# Side-chain changes in a nanobody designed against a CENP-V/GFA domain

The target is a CENP-V/GFA domain-containing protein from Alphaproteobacteria.

Target sequence: MLEGGCHCGAVRYEVTGDPNHVSVCHCTDCRRCGGATSVAWAGFPIENLSLSGDTAVYCSTPGVERRFCLICGTGLFYTSVEAPEQVDIQIATLDEPDELAPTKHVQLADAVGWEANLHELPRYQRFPEND

Starting nanobody, numbered sequentially along the chain: QVQLVESGGGLVQPGGSLRLSCAASGRSVGYYFLNWVRQPPGKGLEWVSGIDRFGGYTTYADSVEGRFTIIRDNDKKMVYLQMTSLKTEDTAVYYCARTGLSPDKFKYEGQGTQVTVSS

Backbone model:
């Protein structure tokens, strides 16, 4: 069982069982809706999700619903009519996100070009010192 | 997993002050948006105030704004409700609550603390 929630704590969830999919999505809709260059998702059967708190819904494309916290705006869940038995959970919202490492990238055709080279940038554990 | 225990209620005159305390415990308590809700005599629950998990974002019912202050101390695992300028309409049992599983709006674990405002 894994637990997670939004930034302000108004929405909390529990999920049981193993995920069907663990992936990083680079599509334009995920980038814009998440305000990030990519979004890590874990897919579970909907019946395995238990939720407290109110979410708002945005229908980003026909048949897709994205749920987020009404108060702080944290994106949490994704559902689609093409897989009506599944819910995708944003891994970054887990209390322990390291427990679900992604195993693949999807939608790289839409990826921000420079994202492929992020590993080549200087790396700091905190903010860099003034030089 | 989260336990919430209220204290600090009492009898006070109109215009008086009280501070309610909520002792919050459990492994996940630091992740929860927490609320004060109250039940006036013979009425249903009404929401009073809420505070985010960090203590930075606060929100109040119109009826108490400017008179009540919600405070969170995560080091001590406490939530407080500082009440001033109390009115007879503030008489209620006060509960510390988290969001409930649908369809319930709030989940509270304690017995509440009685606040009575009367001359």
């Amino acid at each position: 069982m894994l637990e997670g929630g939004c930034h302000c704590g108004a929405v909390r969830y529990e999920v049981t069982g193993d995920p069907n999919h663990v992936s990083v999505c680079h599509c334009t809709d995920c980038r814009r809706c998440g305000g990030a260059t990519s979004v890590a998702w874990a897919g579970f059967p909907i019946e395995n999700l238990s939720l407290s708190g109110d979410t708002a819904v945005y229908c980003s494309t026909p048949g897709v619903e994205r749920r987020f916290c009404l108060i702080c705006g944290t994106g949490l869940f994704y559902t689609s009519v093409e897989a009506p038995e599944q819910v995708d959970i944003q891994i970054a919202t887990l209390d322990e996100p390291d427990e679900l490492a992604p195993t693949k990238h999807v939608q790289l055709a839409d990826a921000v070009g420079w994202e492929a080279n992020l590993h080549e940038l200087p790396r700091y554990q905190r903010f860099p010192e003034n030089d | 997993q989260v336990q919430l225990v209220e204290s600090g209620g009492g009898l006070v005159q109109p215009g008086g002050s009280l501070r309610l305390s909520c002792a919050a415990s459990g492994r996940s308590v630091g992740y929860y948006f927490l609320n004060w809700v109250r039940q006036p005599p013979g009425k249903g629950l009404e929401w009073v105030s809420g505070i985010d998990r960090f203590g930075g974002y606060t929100t109040y019912a119109d009826s108490v704004e400017g008179r009540f202050t919600i405070i969170r101390d995560n080091d001590k695992k406490m939530v407080y409700l500082q009440m001033t300028s109390l009115k007879t309409e503030d008489t209620a049992v006060y509960y510390c609550a988290r969001t409930g599983l649908s369809p319930d709006k709030f989940k509270y674990e304690g017995q509440g603390t009685q606040v009575t405002v009367s001359s």

All structures and binding effects described here are computed, not measured.

## Y31->K and T99->N

Together, Y31->K and T99->N are likely an improvement on the starting design. Binder K31 rests against target R12 and D95, as the tyrosine does, and its positive charge may suit the aspartate. Binder N99 keeps the hydrogen bond to the target's A10 backbone but gives up packing against target G53, which now forms a backbone hydrogen bond with binder G100. Neither change can be credited alone, and the pair is carried forward in the incumbent, the best design so far.

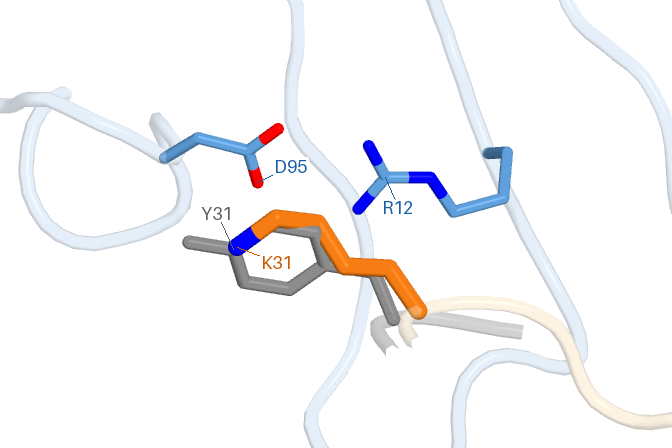
Y31->K, with the old side chain in gray, the new one in orange, and target R12 and D95 in blue. In every panel, a dashed line is a polar contact in that particular model; the discussion ignores those that don't recur across predictions.

## R53->E

The thing to know about R53->E is that it is predicted to weaken the interaction greatly. In the incumbent, arginine lies against target H7 and C8, and its backbone hydrogen-bonds to that of C8. Glutamate shortens the side chain and reverses its charge, but the variant cannot be placed reliably, so the cause is uncertain. Arginine stays.

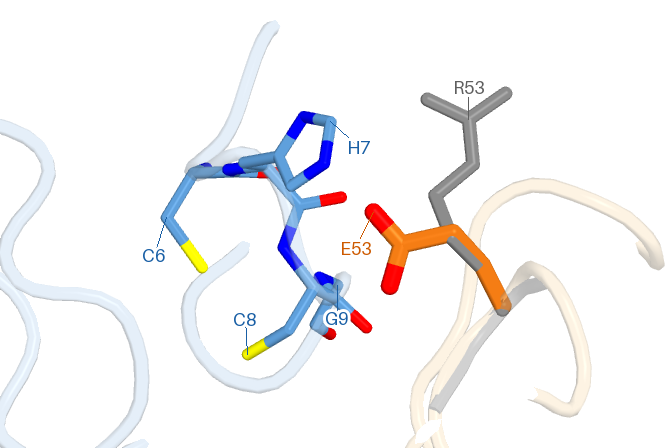
R53->E, laid onto the earlier design's pose, with target C6, H7, C8 and G9.

## R53->L

With R53->L in place, modeled binding is far weaker than for the incumbent. Again no dependable pose emerges, and the change is dropped. Since leucine is neutral, an added negative charge cannot explain both results; the site beside target H7 and C8 may need arginine's length or positive charge.

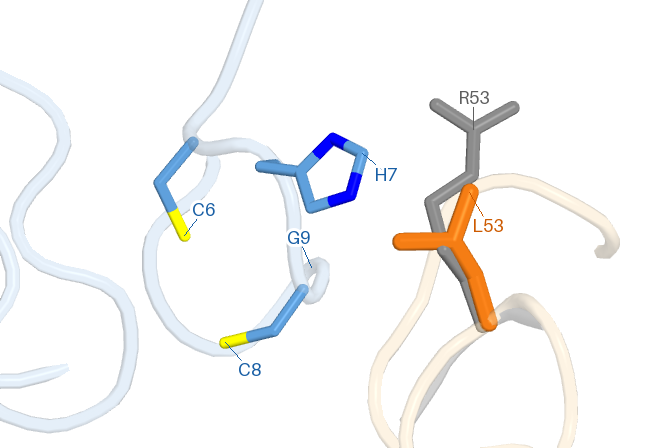
R53->L beside target C6, H7, C8 and G9.

## F33->N

What is modeled in this case is F33->N, and it appears to impair binding severely. The incumbent's phenylalanine covers target G9, A10 and I71 and shares a backbone hydrogen bond with G9. With asparagine, the binder's placement becomes uncertain. A small polar amide probably cannot replace a ring on this largely nonpolar patch, and the incumbent stands.

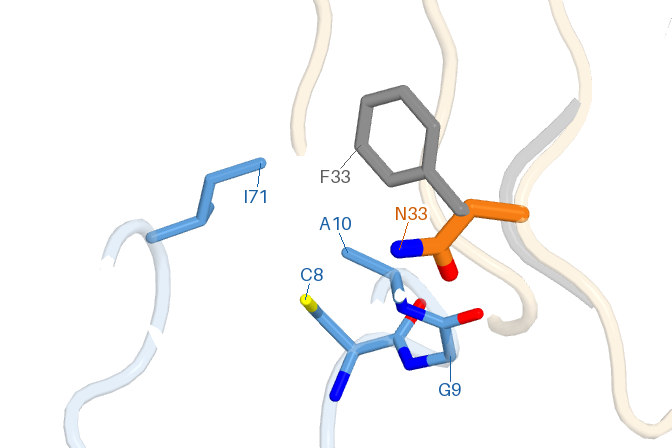
F33->N, laid onto the earlier design's pose, with target C8, G9, A10 and I71.

## N99->D

Given N99->D, binding is expected to be essentially unaltered. Aspartate exchanges the hydrogen bond to the target's A10 backbone for bonds to target S52 and the G53 backbone. Binder K105 gains a salt bridge with target D54, while binder G100 loses its bond to target G53. The gains and losses seem to cancel, and N99 is retained.

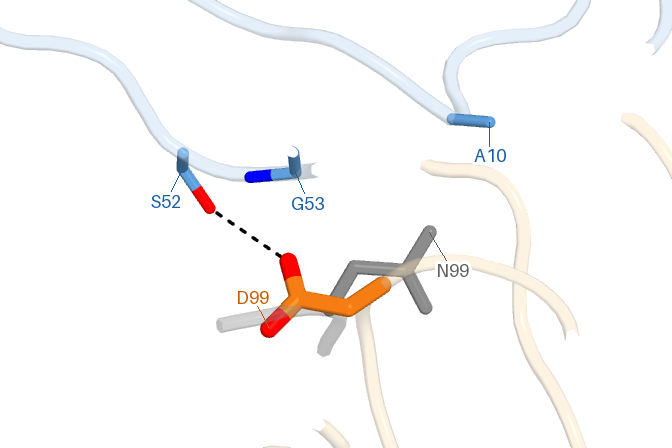
N99->D with target A10, S52 and G53.

## D52->L

With D52->L introduced, predicted affinity falls sharply. The incumbent's aspartate sits against target C8, whereas the leucine variant has no trustworthy pose. A short polar group may fit here, or support the binder's own loop, in a way that a hydrophobic one cannot. The change is discarded.

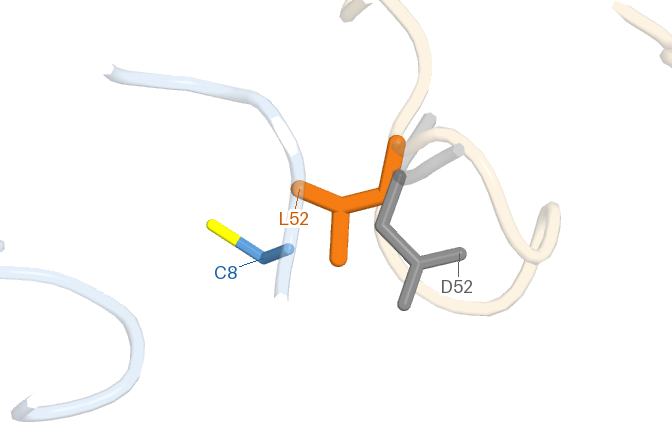
D52->L next to target C8.

## R27->Q

R27->Q is likely a wash. Arginine's salt bridge with target E3 disappears and glutamine finds no lasting partner, while binder L101 gains contact with target S52. Salt bridges exposed to water often contribute little, which may be the case here. The incumbent keeps R27.

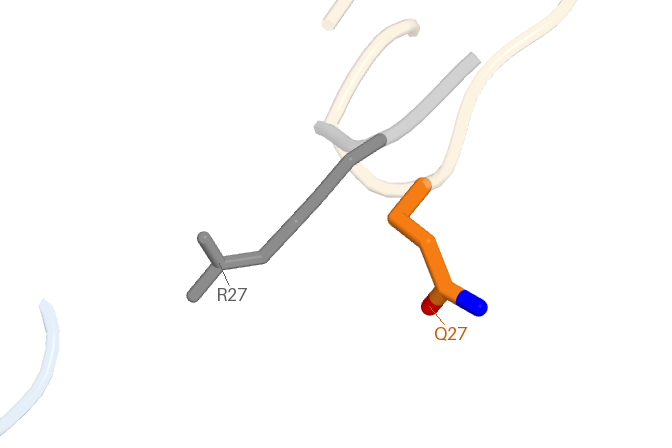
R27->Q, with the old binder laid onto the new pose and no target residue near enough to draw.

## Y57->H

The point about Y57->H is that it weakens the computed interaction. Tyrosine leans on target I71, which histidine only grazes. The smaller, more polar ring probably covers this hydrophobic side chain less well, and tyrosine is kept.

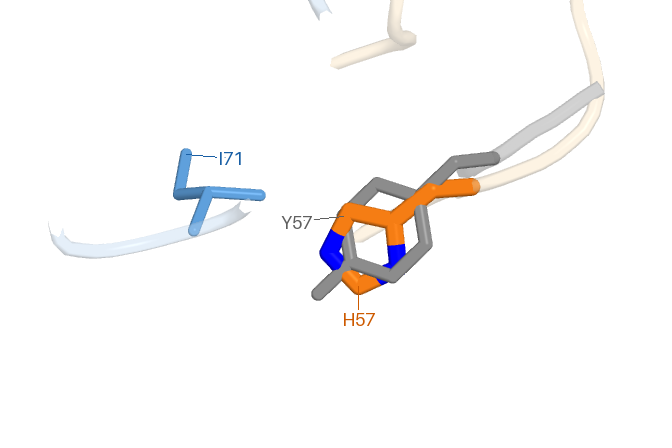
Y57->H with target I71.

## L101->F

With L101->F in place, predicted binding is stronger than for the incumbent. Leucine merely brushes target L51, S52 and G53, but phenylalanine settles along the target strand at S50, L51 and S52. A broad, flat ring plausibly buries more of this surface. The variant becomes the incumbent.

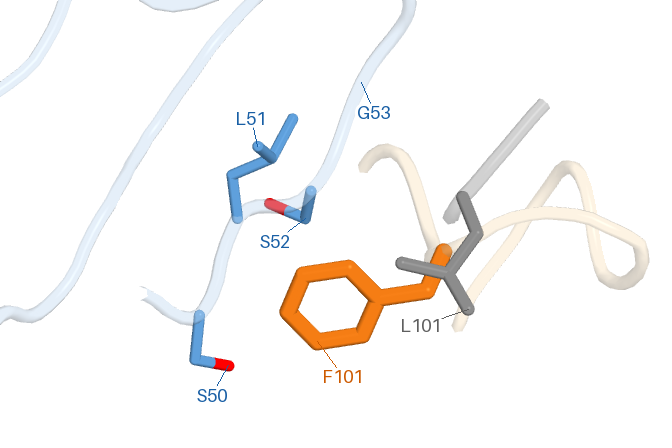
L101->F alongside target S50, L51, S52 and G53.

## F33->W

Here the modeled change is F33->W, and it appears to enhance binding. Tryptophan preserves the backbone hydrogen bond to target G9 and the packing against G9, A10 and I71, and extends to C8. Binder F101 also gains contact with target E14. Taken with the asparagine result, this suggests that the patch rewards a large aromatic surface. W33 is carried forward.

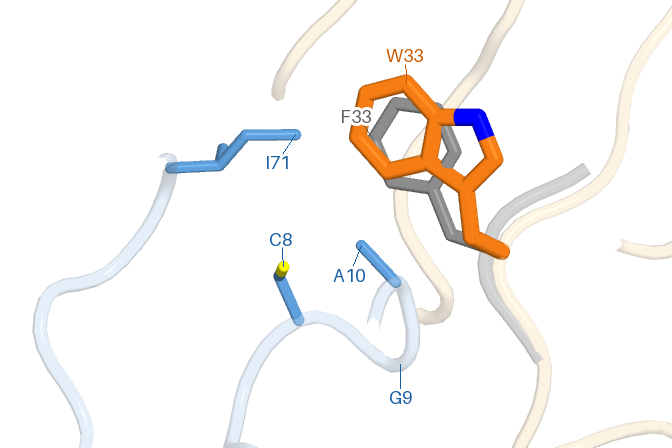
F33->W with target C8, G9, A10 and I71.

## G100->S

Given G100->S, the expectation is greatly diminished binding. In the current incumbent, the glycine backbone hydrogen-bonds to target S52. Serine loses that bond and only skims target L51, S52 and G53. Having no side chain, glycine may permit a close approach or a backbone shape that even serine disfavors. It is retained.

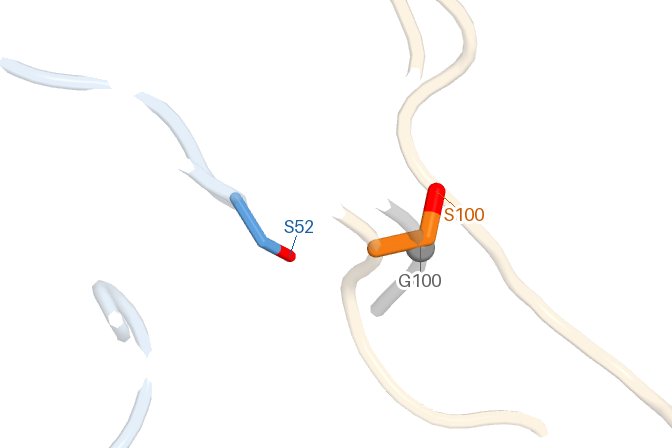
G100->S near target S52.

## R53->K

With R53->K introduced, computed affinity falls. Lysine keeps the packing and backbone hydrogen bond with target C8, and adds packing against target H7 and a bond to its backbone, so the contacts do not explain the loss. Positive charge alone seems insufficient, and a preference for arginine's long side chain and flat guanidinium group would also fit the glutamate and leucine results. R53 stays.

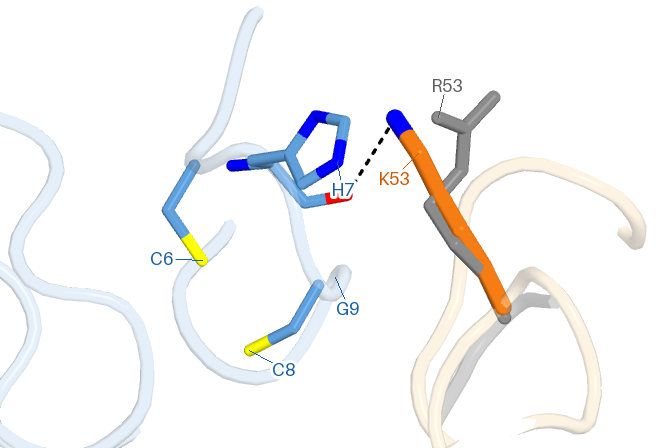
R53->K beside target C6, H7, C8 and G9.

## S28->R

S28->R likely makes little difference. Serine scarcely reaches target E3, whereas arginine forms salt bridges with target E3 and D95 and lies against the latter. Binder R53 gains a hydrogen bond to the target's H7 backbone, but binder K31 loses its packing against target D95. The new arginine may partly compete with that lysine for the same partner. The change is not adopted.

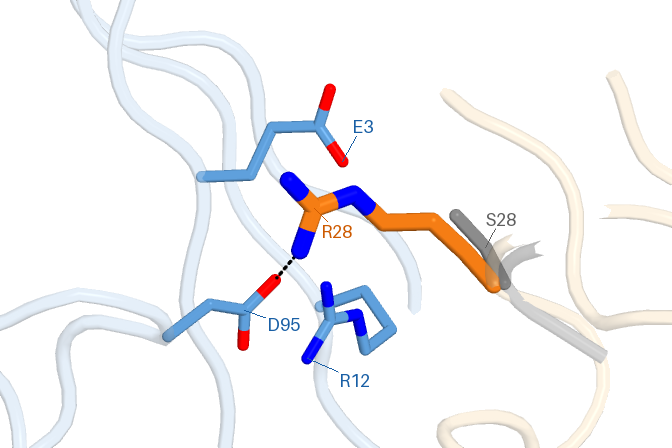
S28->R with target E3, R12 and D95.

## K31->W and W33->F

What matters about K31->W with W33->F is that the pair weakens the predicted interaction. Binder W31 still touches target R12 and D95 but cannot make the salt bridge that K31 now forms with D95. Binder F33 gives up contact with target C8, while binder R53 gains a bond to the target's H7 backbone. Undoing the earlier gain at position 33 probably contributes, but the separate effect of K31->W is unknown. Neither change is kept.

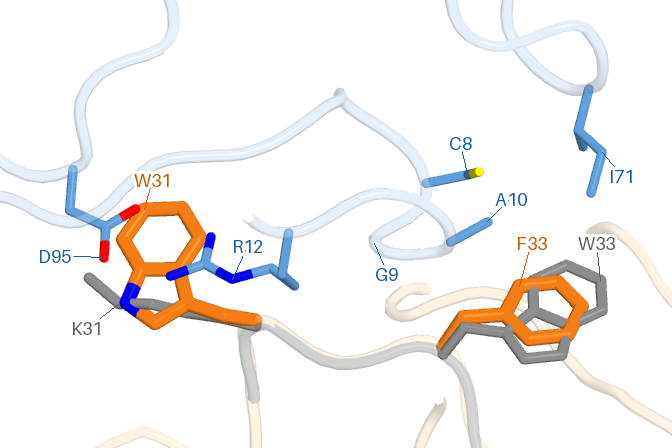
K31->W and W33->F with target C8, G9, A10, R12, I71 and D95.

## D52->M

The change modeled in this variant is D52->M, and it appears to impair binding. Methionine meets target C8 just as aspartate does, so the contacts offer no explanation. Like the leucine result, this hints that a hydrophobic side chain cannot supply something that the small, charged aspartate provides. D52 remains.

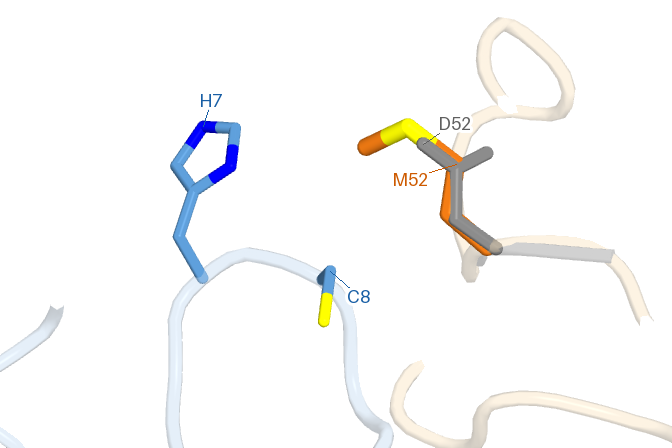
D52->M next to target H7 and C8.

## G100->H

Given G100->H, much weaker binding is expected. Histidine loses glycine's backbone bond to target S52 and hardly meets target G53 and D54. Its neighbors shift too: binder N99 loses its bond to target A10 and trades its backbone bond to S52 for a side-chain one, while binder F101 leaves target E14 for I71. Binder S28 gains a hydrogen bond to target E3. The added bulk seems to displace the loop, and the incumbent stands.

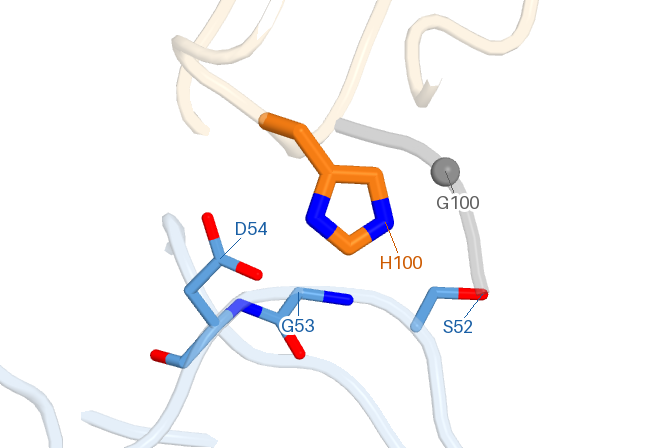
G100->H, with the old binder laid onto the new pose, near target S52, G53 and D54.

## G100->P

With G100->P introduced, modeled affinity drops steeply. Proline loses the bond to target S52 and makes only glancing contact with target G53 and D54. Binder F101 again leaves target E14, and binder S28 again bonds to target E3. Proline is rigid and lacks a backbone amide hydrogen, but serine and histidine also fare badly, so the likelier common cause is that this position tolerates no side chain. Glycine is kept.

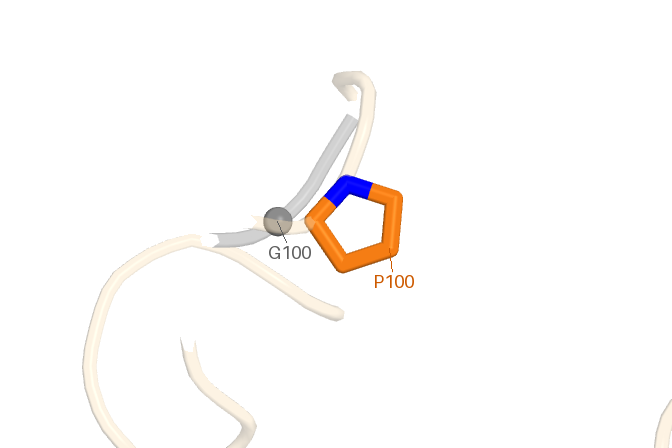
G100->P, with the old binder laid onto the new pose and no target residue close enough to show.

## The final design and what the target favors

The best design combines Y31->K, F33->W, T99->N and L101->F. It is predicted to bind far better than the starting nanobody, with a confidently modeled interface.

Final sequence: QVQLVESGGGLVQPGGSLRLSCAASGRSVGKYWLNWVRQPPGKGLEWVSGIDRFGGYTTYADSVEGRFTIIRDNDKKMVYLQMTSLKTEDTAVYYCARNGFSPDKFKYEGQGTQVTVSS

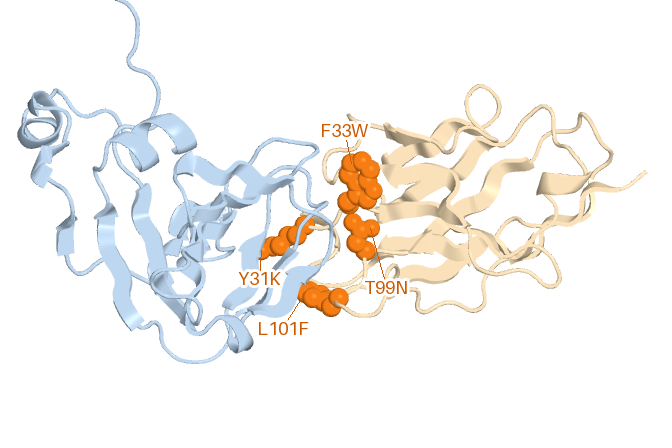
The final complex, with the target in pale blue, the binder in pale orange, and side chains that differ from the start as orange spheres.

The predictions favor aromatic coverage of two target surfaces. Around the target's H7 to A10 loop and I71, they prefer tryptophan at binder position 33 and tyrosine at 57, with aspartate at 52 and arginine at 53 against target C8. Along the target's S50 to S52 strand, they prefer phenylalanine at binder position 101, glycine at 100, and a hydrogen-bonding residue at 99, where asparagine and aspartate perform alike. Binder K31 pairs with target D95, although its own contribution is never isolated. Binder Y32 and F54 rest on target R12 and H7, respectively, but are untested.

The predictions argue against placing a side chain at binder position 100, shrinking the rings at 33 or 57, making 52 hydrophobic, or replacing R53, even with lysine. Removing or adding salt bridges at binder positions 27 and 28 has little computed effect, so close packing and backbone fit appear to matter more than charge pairs at those sites.